Designing a minibinder for the molybdopterin synthase sulfur carrier subunit

How can a small helical protein cover a hydrophobic surface while also satisfying the charges and exposed backbone around it? That is the problem posed by this site on the molybdopterin synthase sulfur carrier subunit from Glomeromycetes.

Target sequence: MSKEFTVLYFASARDATNVQSEKISLPPQSTSISLENLTILLKRRHEKLAPILENSLYAINMEYVENDDQTILVKEGDEVAVIPPVSGG

Starting binder, 68 residues: SPAPRLPAGSPANEARYRELMLQLLESYAGGDVRRMRELQRRASETLSEEKARSHRRMFEILEAMIAQ

Predicted starting complex, target first:
Amino acid sequence: MSKEFTVLYFASARDATNVQSEKISLPPQSTSISLENLTILLKRRHEKLAPILENSLYAINMEYVENDDQTILVKEGDEVAVIPPVSGG
Amino acid sequence: SPAPRLPAGSPANEARYRELMLQLLESYAGGDVRRMRELQRRASETLSEEKARSHRRMFEILEAMIAQ
Repeated sequence: MSKEFTVLYFASARDATNVQSEKISLPPQSTSISLENLTILLKRRHEKLAPILENSLYAINMEYVENDDQTILVKEGDEVAVIPPVSGG
Repeated sequence: SPAPRLPAGSPANEARYRELMLQLLESYAGGDVRRMRELQRRASETLSEEKARSHRRMFEILEAMIAQ
């Protein structure tokens, strides 16, 4: 009965985590997590990701998250893409 | 043979959109702007016009993050 969502890592975020994706369980009493709290969780889980997230774009189910709207909720079954700037640019 | 065209708004189009966007983000990560543009065109063809406009904004942001 675990409620899960998926995080997808691209570019330097993939290098920082050493995985392409990861499933994250929601707490038993929760139906969602805010992007603000997800960011805190990801920084704790992956220490090298912390500086990368500061300049990264989030997409939820391949839809752009407006800049600064960290109150948007991630729900069971969602896919969150972490998309940092690329070094070639 | 010409490339197949998928009808907009179907469940098959939603699955294809996700697949195209995964490829687009991989191309973005590799800095392959030419392939990103091709994939963006294909991805937008799978969506309603309203959703296609929203996703074009995402693409503009991705291009800006490369073109620095």

At the start, binder helices 1 and 3 lie across the target's F10, L57, M62, Y64 and I83, reach its loop from P84 to V86, and form salt bridges with its R14, E63, E66 and E79. All structures are computed, and each change in binding is a prediction model's rating of the interface rather than a measurement. Each design makes substitutions in the binder, beginning from the best design so far, and is compared with it.

1. Y17→F with Y28→L greatly reduces predicted binding. Both sit in helix 1. F17 still rests on target M62 but has no hydroxyl to hydrogen-bond to its backbone. Y28 covered target I83 and V86 and bonded to the P84 backbone, whereas the shorter leucine only grazes that surface. Either loss could matter.

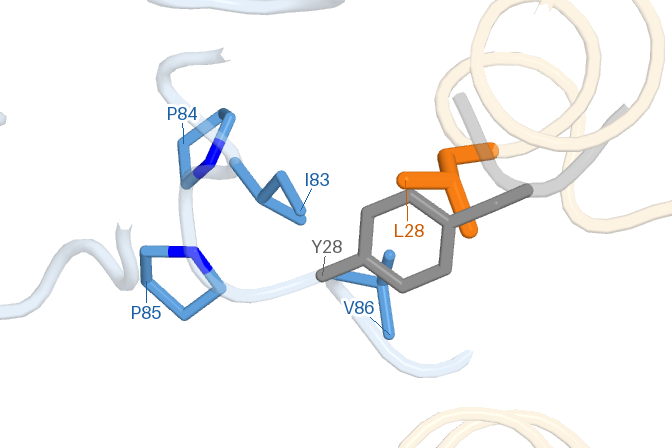
Y28→L beside target I83, P84, P85 and V86, with the old side chain gray, the new one orange and target residues blue. Dashes in these pictures mark polar contacts in a single prediction; a bond that most other predictions lack is treated as absent in the text.

2. With Y17→V and Y28→M, predicted binding is much weaker than for the starting design. Valine has no lasting contact with target M62, and methionine merely brushes target V86. Neither can replace tyrosine's combination of a broad ring and a hydrogen-bonding tip, which probably explains the cost.

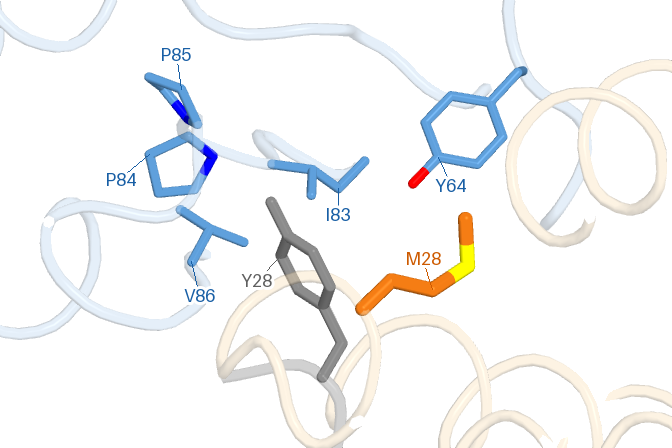
Y28→M near target Y64 and I83 to V86.

3. Y17→F with H55→R improves predicted binding and becomes the best design so far. F17 gives up the backbone hydrogen bond but lies against target E63 as well as M62. R55, in helix 3, makes no steady contact. Elsewhere, binder Y28 gains a hydrogen bond to the target's V86 backbone, S54 bonds to target E63, and M58 reaches target I83, although binder L25 and I66 lose some packing. Neither substitution can be credited alone, but the tolerance of F17 suggests that Y28→L was the main liability in design 1.

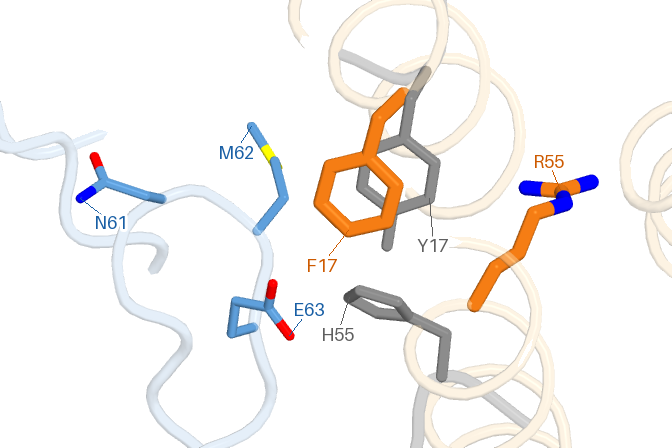
Y17→F and H55→R, with target N61, M62 and E63.

4. Adding E14→R and T46→V to design 3 gives a far inferior design by the score. Neither original residue, in helices 1 and 2 respectively, has a steady contact with the target, yet the binder can no longer be placed with confidence. The contacts do not explain this result.

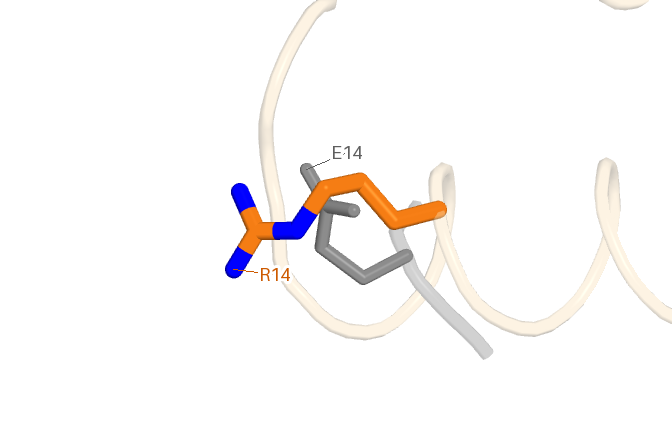
E14→R laid onto the earlier design's pose, with no target residue close enough to draw.

5. R57→M and M65→N, both in helix 3, make predicted binding much weaker. M57 exchanges a salt bridge with target E66 for packing against target Y64. Polar N65 only skims target L57 and P85, a nonpolar patch that methionine covered and likely suits better. Binder F17, K51 and S54 also lose their hold on target E63.

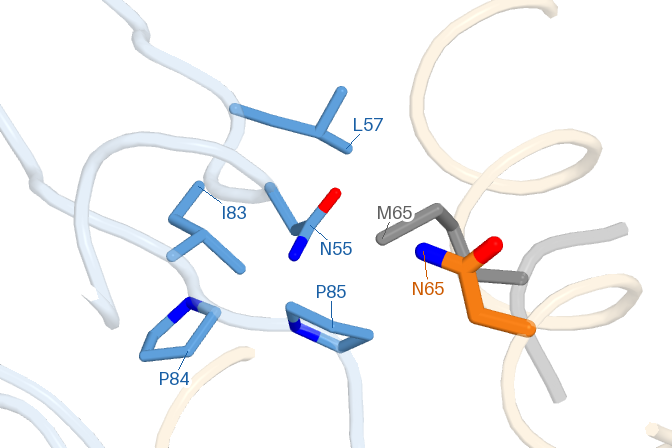
M65→N among target N55, L57, I83, P84 and P85.

6. The design with R18→L and K51→R is predicted to bind far more weakly, and its position on the target is uncertain. R18 in helix 1 paired with target E79, and K51 in helix 3 with target E63. Arginine preserves the charge at 51 while leucine removes it at 18, making R18→L the likelier cause, though it is not isolated.

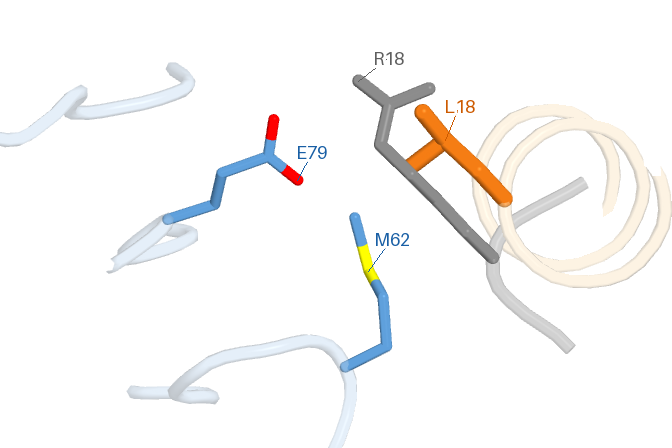
R18→L beside target M62 and E79.

7. Predicted binding is sharply reduced by R18→F with I61→V, and no reliable binding geometry emerges. Phenylalanine cannot form the salt bridge to target E79, and valine offers less surface where I61 met target Y64. Together with design 6, this hints that nonpolar bulk cannot replace the charge at 18.

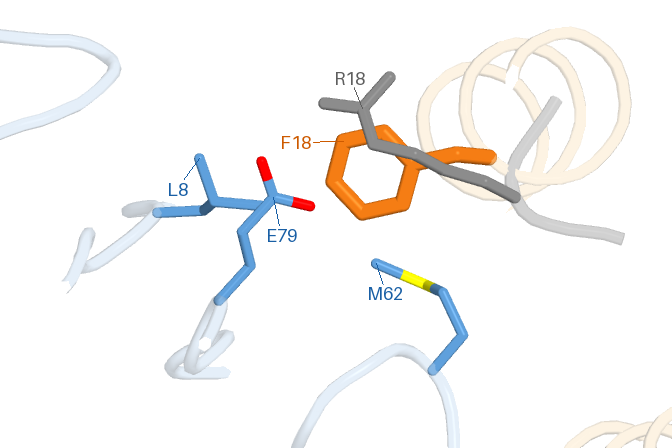
R18→F near target L8, M62 and E79.

8. S54→T with I66→V reduces predicted binding. Threonine retains a hydroxyl but loses serine's hydrogen bond to target E63, perhaps because its branch restricts its orientation in helix 3. Valine gives up a faint contact with target V86. Binder R55 now pairs with target E63, but F17 leaves target M62 and E63, and M58 trades target I83 for A59.

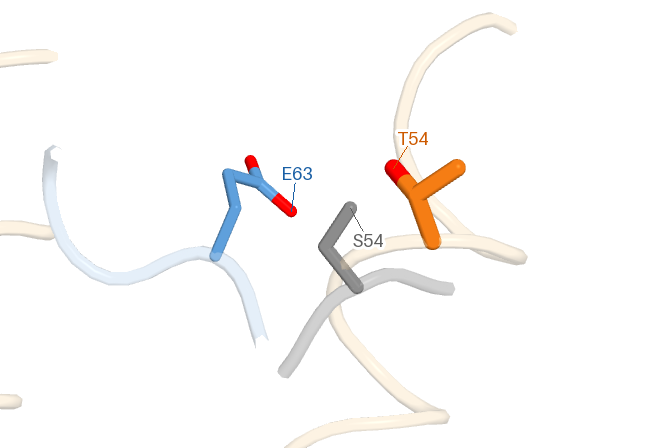
S54→T beside target E63.

9. E26→A with M58→Q is far inferior by the score, and the model finds no dependable complex. E26 in helix 1 lay against target F10 and paired with target R14, roles for which alanine lacks the reach and charge. Glutamine puts a polar amide where M58 touched target Y64 and I83, plausibly a poor match for their nonpolar faces.

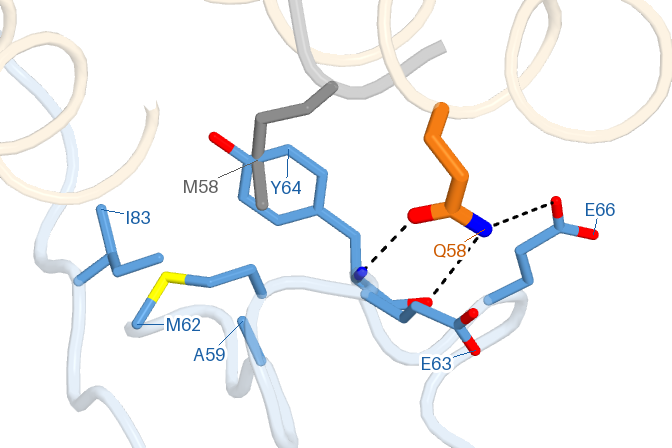
M58→Q among target A59, M62, E63, Y64, E66 and I83.

10. F17→Y and Y28→V leave predicted binding much weaker, with the docking unresolved. Tyrosine at 17 was compatible with the starting interface, so suspicion falls mainly on V28. Valine is short and has no hydroxyl for the target backbone at P84 and V86.

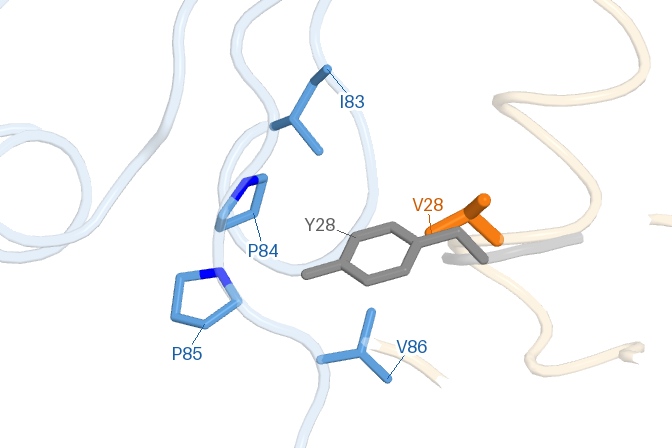
Y28→V beside target I83, P84, P85 and V86.

11. With L25→T and K51→Q, predicted binding is greatly reduced. T25 in helix 1 still contacts target F10 and I83 and adds a hydrogen bond to target Y64. Neutral Q51 lets go of target E63, which binder R55 takes up. The binder also shifts, and its Y28 loses the backbone hydrogen bonds. The new polar contacts apparently do not repay those displaced.

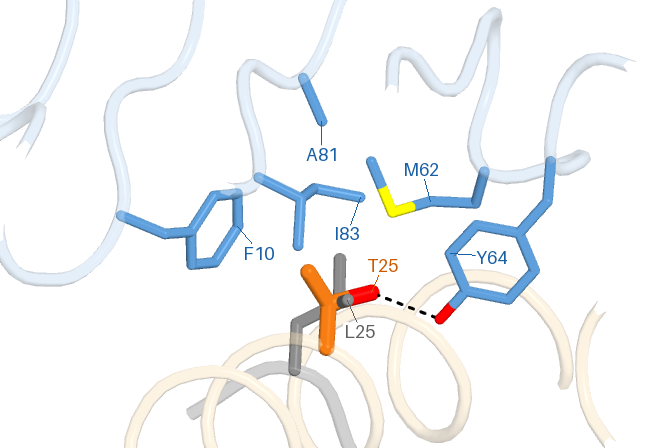
L25→T among target F10, M62, Y64, A81 and I83.

12. E26→W with S54→D is predicted to bind much more weakly. No trustworthy arrangement is found, so only the old contacts offer clues. Tryptophan removes the negative partner of target R14, while aspartate puts a negative charge where serine bonded to target E63, probably inviting repulsion.

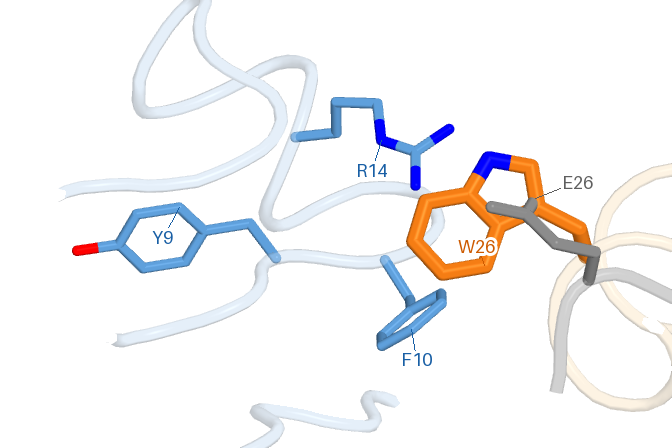
E26→W laid onto the earlier design's pose, near target Y9, F10 and R14.

13. For F17→L with M65→I, predicted binding is far weaker and the binder's placement is doubtful. Both substitutions stay hydrophobic, which suggests that shape matters. Leucine lacks the flat ring that met target M62 and E63, and branched isoleucine may not reach target L57 and P85 as methionine did.

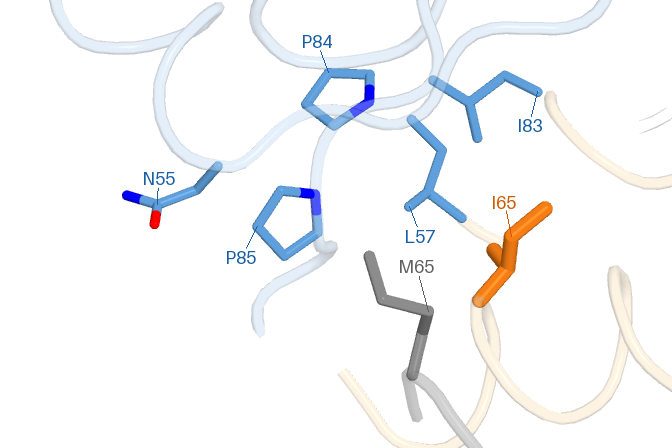
M65→I laid onto the earlier design's pose, near target N55, L57 and I83 to P85.

14. A29→G with K51→N is inferior by the score. Glycine removes the methyl group that sat on target A11 and may also loosen helix 1. Asparagine, short and neutral, hardly reaches target E63. Binder R55 forms a salt bridge there instead, but as in designs 8 and 11 this appears insufficient.

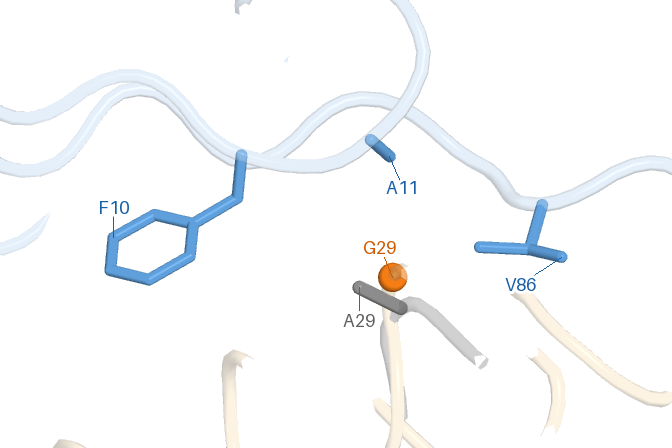
A29→G beside target F10, A11 and V86.

15. Y28→M and M65→L greatly reduce predicted binding, leaving no well-defined complex. Methionine cannot reproduce the hydrogen bonds from Y28 to the target loop, and leucine may fit target L57 and P85 less well than M65. Every replacement at either position has fared poorly, though always alongside another substitution.

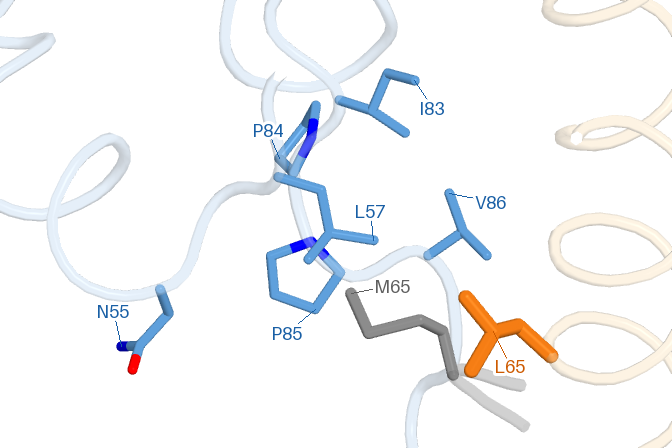
M65→L near target N55, L57 and I83 to V86.

16. L62→W with I66→M gives much weaker predicted binding and an unreliable orientation. The original helix 3 residues only graze target I83 and V86, respectively. Tryptophan may crowd the interface or the binder's own helices, but such light contacts do not settle the cause.

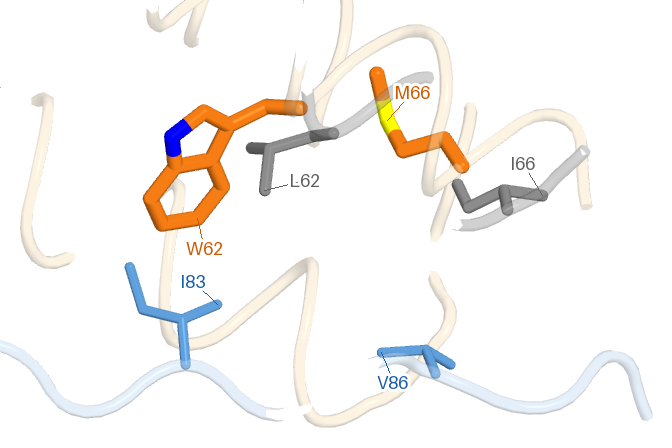
L62→W and I66→M, with target I83 and V86.

17. With G31→E and R55→F, the binder is predicted to bind more tightly, and it replaces design 3 as the best design so far. E31, in the loop after helix 1, now leans on target V86, presumably through its methylene groups, where glycine had no steady contact. F55, like the arginine before it, makes no lasting contact. The added packing is a plausible explanation, but an indirect effect of F55 cannot be excluded.

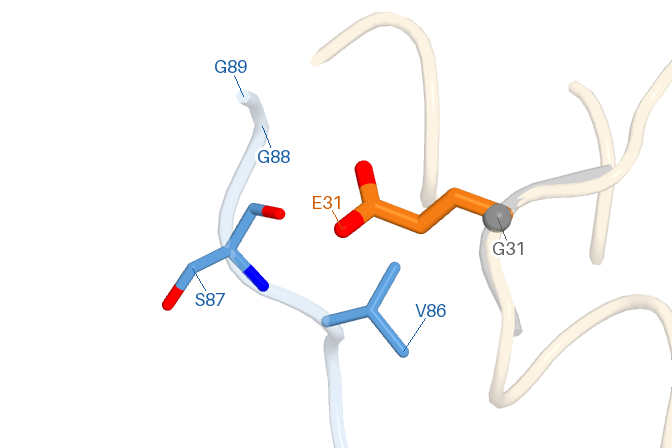
G31→E beside target V86, S87, G88 and G89.

18. M21→Q and L22→G, made in helix 1 of design 17, strongly reduce predicted binding. Both original residues pressed against target M62. Q21 keeps that contact and adds a hydrogen bond to its backbone, but G22 scarcely reaches it, and binder R18 also stops packing there. Lost nonpolar cover and a flexible glycine within the helix probably outweigh the new bond.

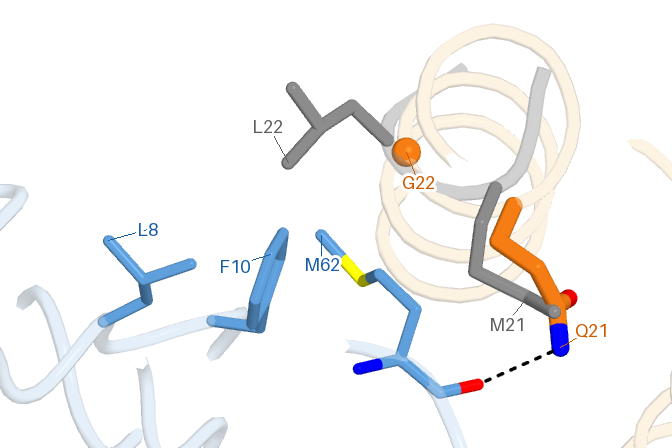
M21→Q and L22→G, with target L8, F10 and M62.

The best design overall is design 17, which carries Y17→F, G31→E and H55→F relative to the start. Its predicted binding is far stronger than that of the starting design, and its interface is modelled with confidence.

Final binder: SPAPRLPAGSPANEARFRELMLQLLESYAGEDVRRMRELQRRASETLSEEKARSFRRMFEILEAMIAQ

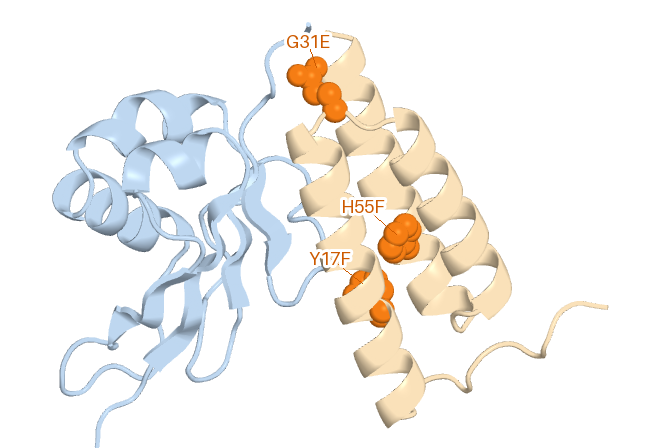
The whole final complex, with the target pale blue, the binder pale orange and side chains that differ from the start as orange spheres.

For this target, the predictions favor a closely fitted nonpolar core. On binder helix 1, F17, M21 and L22 gather around target M62, L25 covers target F10 and I83, and small A29 meets target A11. On helix 3, M58 and I61 cover target Y64, and long, flexible M65 reaches target L57 and P85. Tyrosine is favored at 28, where it packs against target I83 and V86 and hydrogen-bonds to the loop backbone, whereas the hydroxyl at 17 appears dispensable. Glutamate at 31 extends the cover of target V86.

Around that core, the predictions favor complementary polar partners: binder R18 for target E79, E26 for target R14, K51 and S54 for target E63, and R57 for target E66. They disfavor removing these charges, shrinking core residues or making them polar, putting glycine into helix 1, and adding bulk at 62. Because the substitutions come in pairs, each preference is an inference, but a new hydrogen bond or salt bridge repeatedly fails to rescue predicted binding when established contacts are lost.